# Side-chain edits in a nanobody against a dynein light chain

The nanobody covers a surface of the Guillardia theta dynein light chain formed mainly by one face of a helix and a neighboring strand. The helix presents glutamates and a lysine among its valines, while the strand is largely hydrophobic.

Target sequence: MNYPLVRVRGEQRACYGSDLSAYKHTDMKEEMRAEAVEVIVSSVEKFQNKYDLAAKVVKETMDKKFAPNWHCIIGQGFGFEVMCERNSLLYMFLNGNLAILLFKF

Starting nanobody: QVQLVESGGGLVQAGGSLRLSCGASGTSGKIEYMGWYRQASGKQRELVASIGASGSTDYADSVKGRFTISRDNAKNTVYLQMNSLKPEDTAVYYCKAYEVLDLPVPSYWGQGTQVTVSS

All structures and outcomes here are computed, and none has been confirmed by experiment. Numbering is sequential along each chain and follows no antibody scheme. Every edit is made in the binder and compared with the parent, the best design up to that point.

## Trial 1: tyrosine 98 to alanine

Tyr98, in the binder's CDR3 loop, lies against target Val41, Glu45 and Leu94 and hydrogen bonds to Glu45 and Asn95. Changing it to alanine greatly weakens predicted binding. The variant cannot be placed reliably on the target, probably because a methyl group cannot span the helix and strand as the ring does.

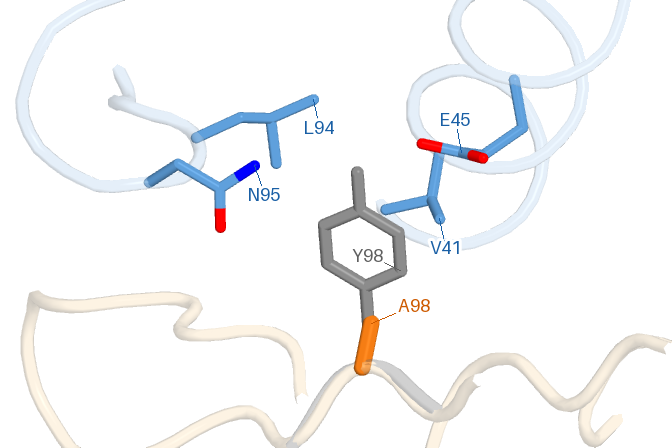
Tyrosine 98 (gray) to alanine (orange), overlaid on the parent's pose, with target Val41, Glu45, Leu94 and Asn95 in blue. Throughout, dashed lines are the polar contacts of just the one model drawn; the text follows the consensus of the predictions, so the two can differ.

## Trial 2: serine 56 to arginine

Ser56 in CDR2 only grazes target Glu38. With arginine, modelled binding stays about level with the parent. Arg56 merely brushes target Glu38 and Val39 and forms no salt bridge, which may explain the lack of gain. Binder Asp102 and Leu103 lose contact with target Lys24 at no evident cost.

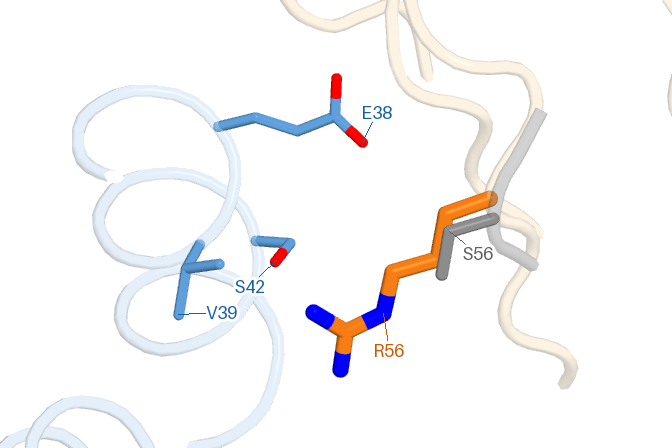
Serine 56 to arginine, with target Glu38, Val39 and Ser42.

## Trial 3: glycine 52 to asparagine

Gly52 in CDR2 makes marginal contact with target Glu38. For asparagine, the computed verdict is neutral. Asn52 rests against Glu38 and hydrogen bonds to it, but the backbone of binder Ala53 loses its own bond to that glutamate, so the changes plausibly cancel.

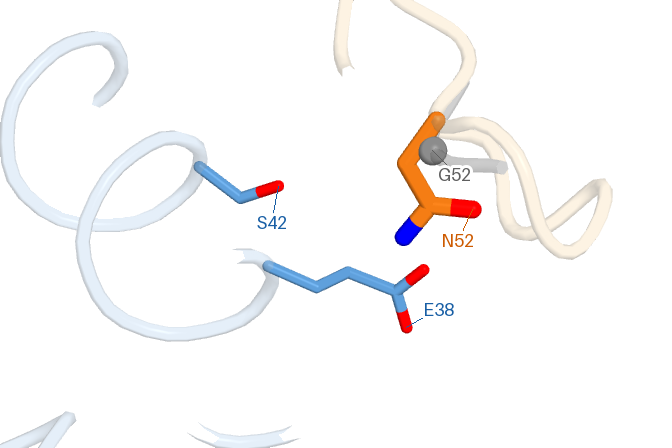
Glycine 52 to asparagine, with target Glu38 and Ser42.

## Trial 4: tyrosine 98 to histidine

Histidine replaces the tyrosine that links target Glu45 and Asn95. The edit weakens predicted binding. His98 keeps the packing against target Val41, Glu45 and Leu94 and the hydrogen bond to Glu45. The bond to Asn95 disappears, as does the one from the backbone of binder Ser107, suggesting that the smaller ring does only part of the tyrosine's job.

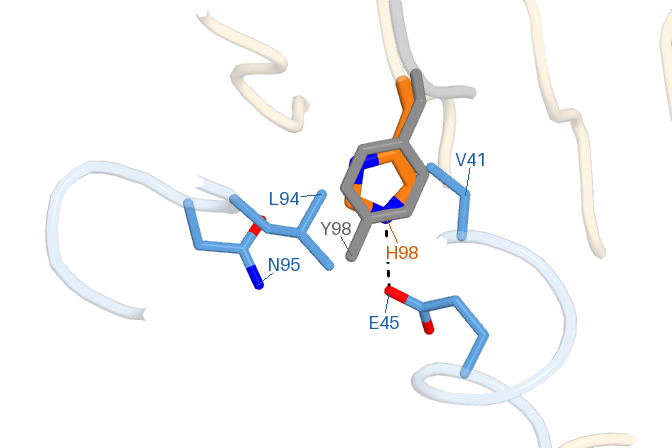
Tyrosine 98 to histidine, with target Val41, Glu45, Leu94 and Asn95.

## Trial 5: aspartate 58 to glycine

Asp58 in CDR2 forms a salt bridge with target Lys46. With glycine, expected binding is essentially unchanged. Gly58 makes no lasting contact with the target, so the bridge appears to contribute little, as is common for charge pairs that compete with water.

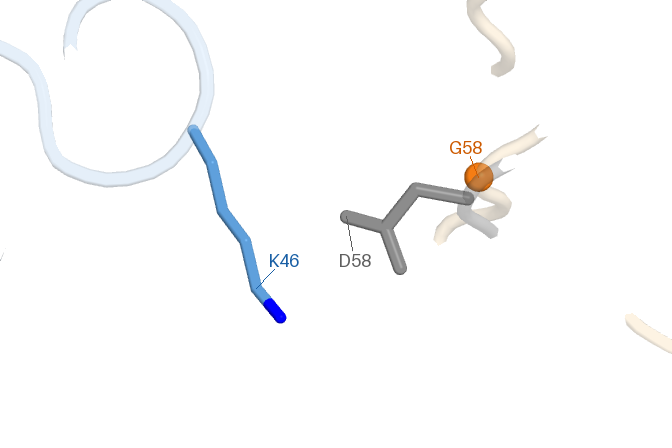
Aspartate 58 to glycine, with target Lys46.

## Trial 6: aspartate 102 to tryptophan

Asp102 in CDR3 lies against target Lys24 and pairs with its charge. For tryptophan, the predicted verdict is unfavorable. Trp102 settles on target Thr26 and Arg33, while binder Leu103 and Pro104 lose target Met92 and Leu20, respectively. Since losing the salt bridge is tolerated in trial 2, disturbance of the loop by the bulky ring is the likelier cause.

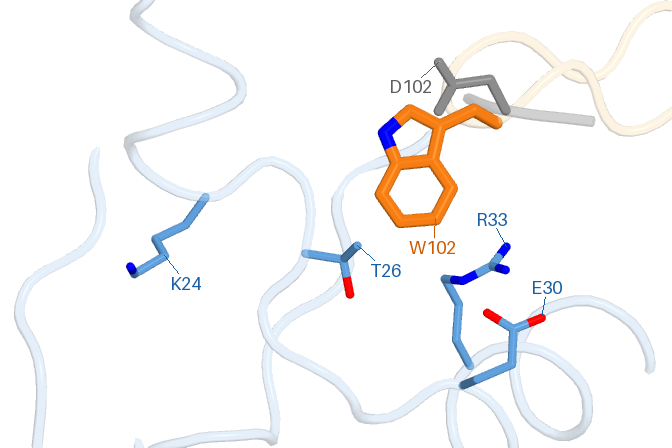
Aspartate 102 to tryptophan, with target Lys24, Thr26, Glu30 and Arg33.

## Trial 7: aspartate 58 to proline

Proline replaces the aspartate paired with target Lys46. The edit weakens modelled binding. Pro58 has no stable target contact, and binder Pro104 leaves target Leu20. Glycine removes the same salt bridge without penalty, so the cost probably comes from the constraint proline places on the backbone.

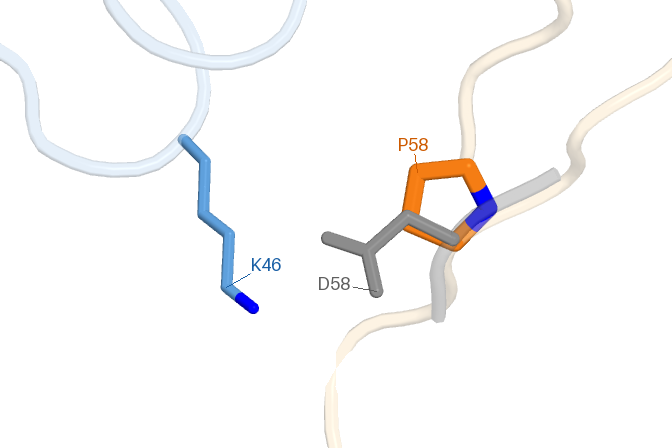
Aspartate 58 to proline, with target Lys46.

## Trial 8: tyrosine 98 to leucine

Leucine takes the place of the ring that covers target Val41, Glu45 and Leu94. Relative to the parent, predicted binding deteriorates sharply. No dependable binding geometry emerges, which suggests that hydrophobicity alone cannot substitute for a flat ring with a polar tip.

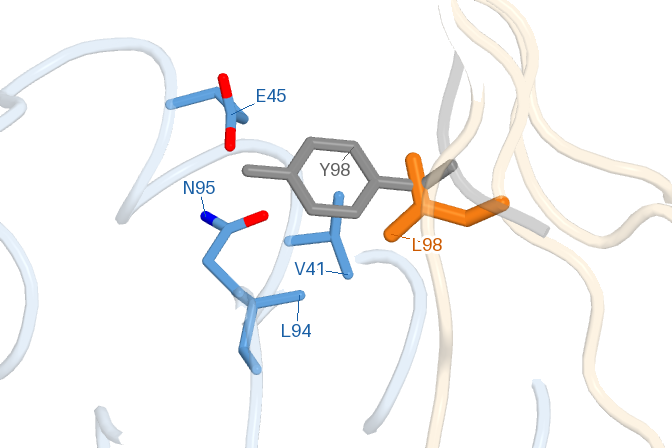
Tyrosine 98 to leucine, with target Val41, Glu45, Leu94 and Asn95.

## Trial 9: serine 54 to glycine

Ser54 in CDR2 hydrogen bonds to target Glu38 through both backbone and hydroxyl. For glycine, the computed verdict is unfavorable. Gly54 only skims Glu38, and binder Ala53 also loses its backbone bond there. The serine likely both grips the carboxylate and steadies the turn around it.

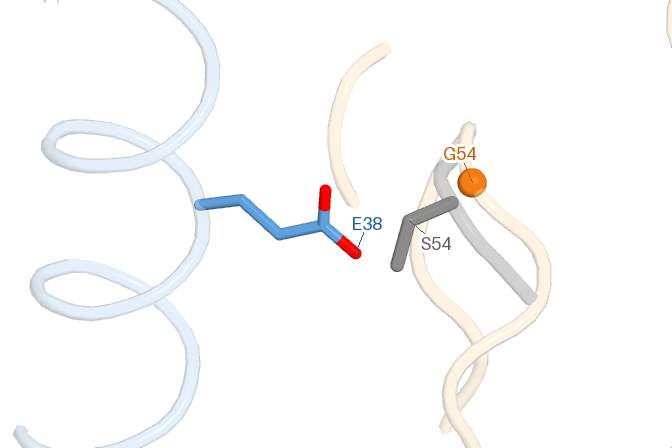
Serine 54 to glycine, with target Glu38.

## Trial 10: tyrosine 33 to threonine

Tyr33 in CDR1 lies along the target helix over Val41, Ser42 and Glu45. Threonine greatly weakens expected binding. The position of the binder becomes uncertain, so no new contacts can be assigned, but threonine is probably too short to cover this patch.

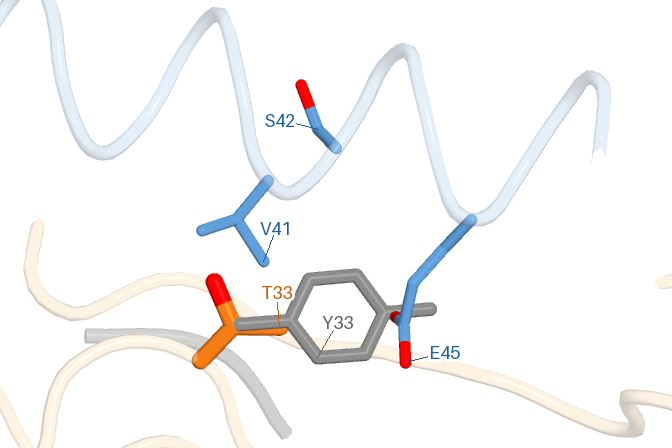
Tyrosine 33 to threonine, with target Val41, Ser42 and Glu45.

## Trial 11: tyrosine 98 to aspartate

Aspartate replaces the tyrosine that hydrogen bonds to target Glu45 and Asn95. Modelled binding falls far below that of the parent, and no trustworthy complex results. Besides removing the ring, the edit would put a negative charge near Glu45 and against hydrophobic side chains, both likely penalties.

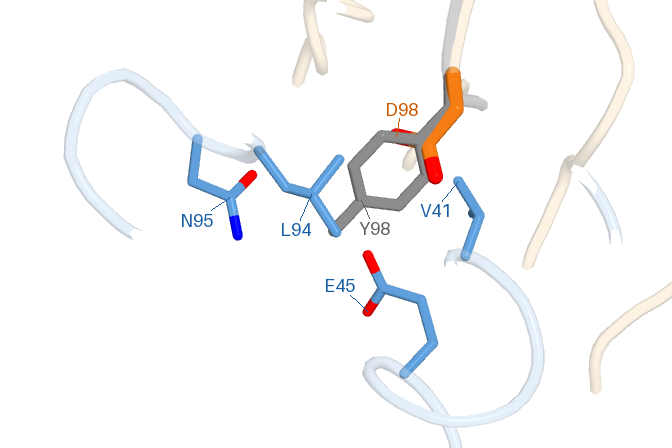
Tyrosine 98 to aspartate, with target Val41, Glu45, Leu94 and Asn95.

## Trial 12: serine 56 to glutamine

Ser56, at the fringe of target Glu38, becomes glutamine. The predicted verdict is neutral. Gln56 makes the same glancing contact. Together with the arginine result, this suggests that the position is too peripheral for a longer side chain to matter.

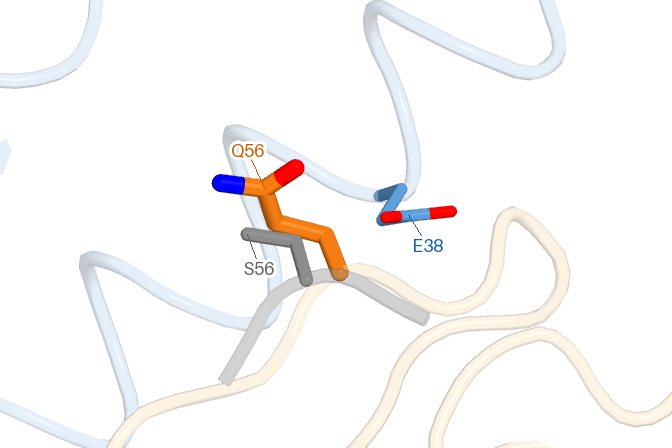
Serine 56 to glutamine, with target Glu38.

## Trial 13: tyrosine 33 to glutamate

Glutamate replaces the ring resting on target Val41, Ser42 and Glu45. The edit severely weakens computed binding and leaves the binder without a well-defined placement. A carboxylate is presumably a poor cover for Val41 and is repelled by Glu45.

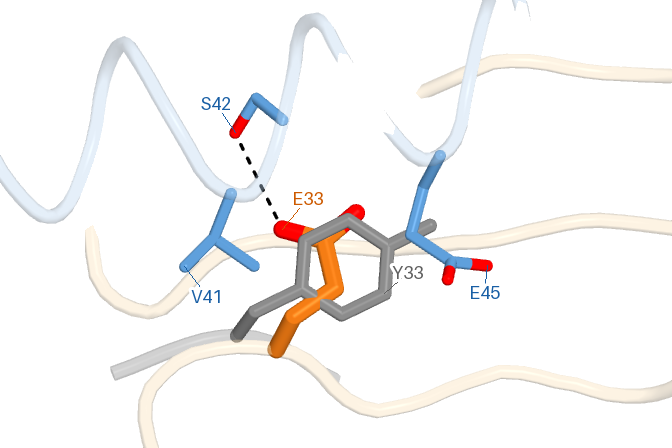
Tyrosine 33 to glutamate, with target Val41, Ser42 and Glu45.

## Trial 14: valine 100 to isoleucine

Val100 in CDR3 just reaches target Val37. With isoleucine, predicted binding deteriorates. Ile100 does pack against Val37, but binder Asp102 loses target Lys24 and binder Leu103 loses target Met92. The extra bulk may shift the loop at a cost greater than the local gain.

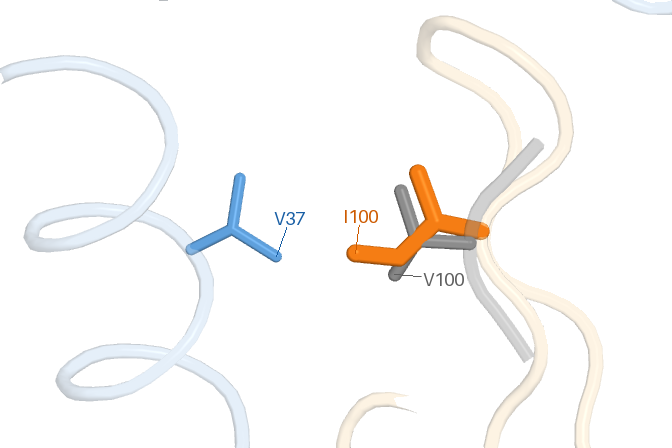
Valine 100 to isoleucine, with target Val37.

## Trial 15: tyrosine 98 to methionine

Methionine replaces the tyrosine that packs between target Val41 and Leu94 and bonds to Glu45 and Asn95. The modelled verdict is strongly unfavorable. Met98 keeps the same packing partners but makes no hydrogen bonds, and binder Asp102 and Pro104 also lose packing. Histidine fares less badly, so a ring capable of hydrogen bonding appears to be what this site needs.

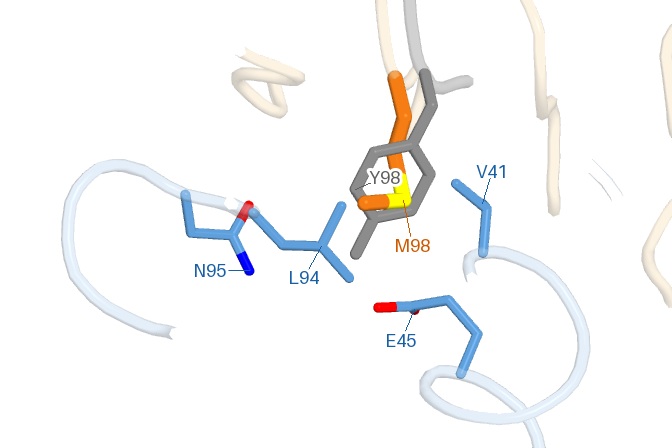
Tyrosine 98 to methionine, with target Val41, Glu45, Leu94 and Asn95.

## Trial 16: leucine 103 to phenylalanine

In the parent, still the starting design, Leu103 of CDR3 touches target Lys24, Leu90 and Met92. Phenylalanine strengthens predicted binding and is carried forward. Phe103 retains Leu90 and Met92 and reaches Arg33 and Val37 on the target helix. The larger ring likely fills the space between strand and helix better, outweighing the loss of the salt bridge from binder Asp102 to target Lys24.

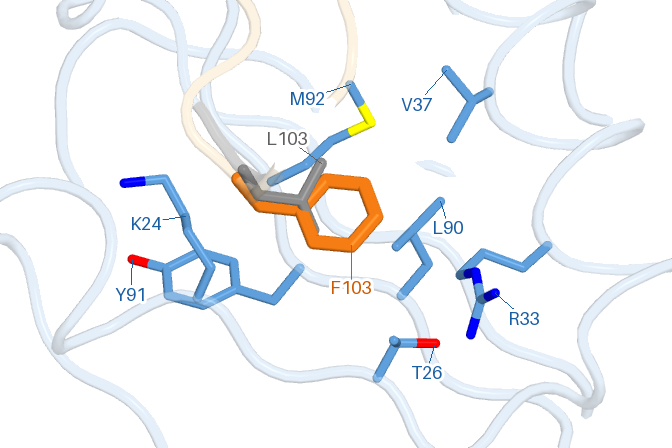
Leucine 103 to phenylalanine, with target Lys24, Arg33, Val37, Leu90 and Met92.

## Trial 17: glutamate 32 to valine

Glu32 in CDR1 holds its negative charge close to that of target Glu38. With valine, computed binding improves on the Phe103 parent, and the edit is kept. Val32 nestles against target Val37 and Glu38, while binder Phe103 gives up target Arg33 and Val37. Relief of repulsion and new packing probably both help, though this trial cannot separate them.

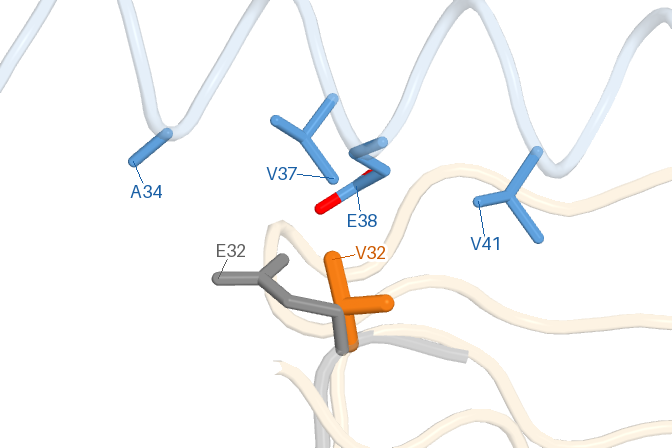
Glutamate 32 to valine, with target Ala34, Val37, Glu38 and Val41.

## Trial 18: proline 104 to valine

In the parent carrying Val32 and Phe103, Pro104 of CDR3 rests on target Phe93. For valine, the predicted verdict is favorable, and the variant becomes the parent. Val104 itself hardly contacts Phe93, but binder Phe103 gains a backbone-to-backbone hydrogen bond with it. Valine suits an extended chain, so it plausibly lets this stretch pair more fully with the target strand.

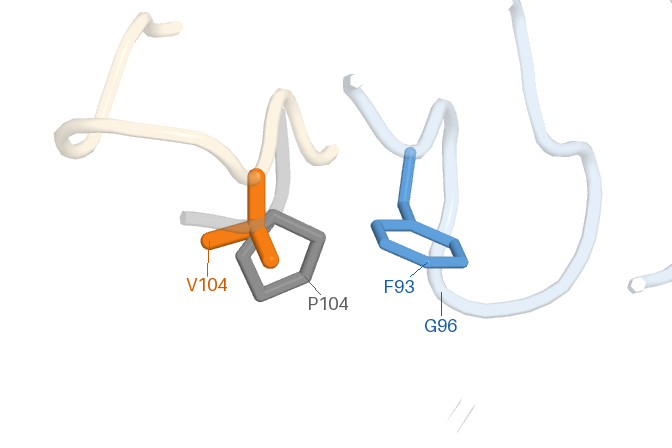
Proline 104 to valine, with target Phe93 and Gly96.

## Trial 19: tyrosine 33 to leucine

Leucine replaces the tyrosine over target Val41, Ser42 and Glu45. The edit leaves expected binding about the same and is not carried forward. Leu33 covers the same residues, and binder Val32 gains contact with target Val41. The position seems to need hydrophobic bulk more than a ring, although threonine and glutamate were tested in an earlier parent.

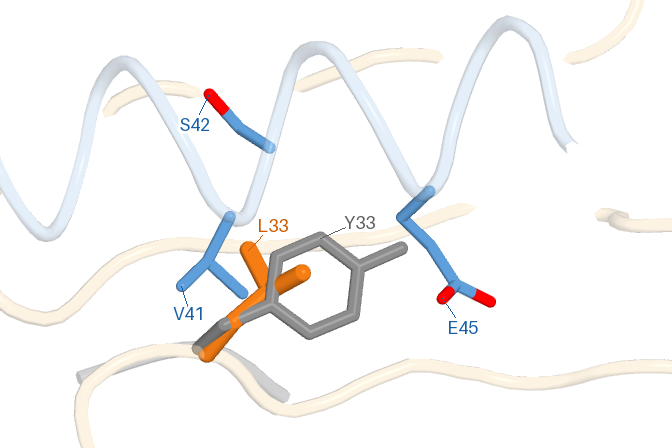
Tyrosine 33 to leucine, with target Val41, Ser42 and Glu45.

## The final design

The best design combines leucine 103 to phenylalanine, glutamate 32 to valine and proline 104 to valine. Its predicted binding is far better than that of the starting nanobody, and its interface is modelled with confidence. In this complex binder Phe103 lies against target His25 and Phe93, so its partners have shifted since it was introduced.

Final sequence: QVQLVESGGGLVQAGGSLRLSCGASGTSGKIVYMGWYRQASGKQRELVASIGASGSTDYADSVKGRFTISRDNAKNTVYLQMNSLKPEDTAVYYCKAYEVLDFVVPSYWGQGTQVTVSS

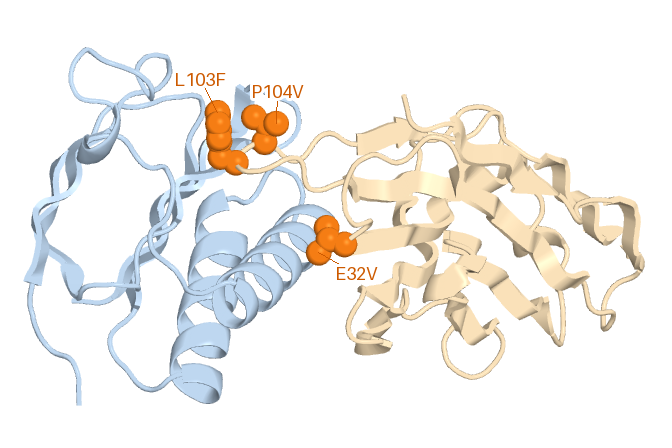
The final complex, with the target in pale blue, the binder in pale orange and the side chains that differ from the start as orange spheres.

## What this target wants from a binder

The predictions favor tyrosine at binder position 98, packed against target Val41 and Leu94 and hydrogen bonded to Glu45. Every replacement tried does worse, with histidine the least costly. Binder Tyr37 and Lys96 also engage that glutamate, though neither is tested. Position 33 calls for a sizeable hydrophobic side chain, tyrosine or leucine, on the target helix.

Around target Glu38, the predictions favor hydrogen bond donors from binder Ser54 and the adjoining backbone, with an uncharged residue such as valine at position 32. Along the target strand, they favor phenylalanine at binder position 103 and valine at 104, which extend the backbone pairing that binder Val105 makes with target Phe93 and Asn95.

The choices predicted to be poor are acidic side chains at binder positions 32, 33 and 98, short ones at 33 and 98, glycine at 54, proline at 58, and added bulk at 100 or 102. Positions 52 and 56 tolerate the polar edits tried without gaining from them, and the salt bridges to target Lys24 and Lys46 appear dispensable.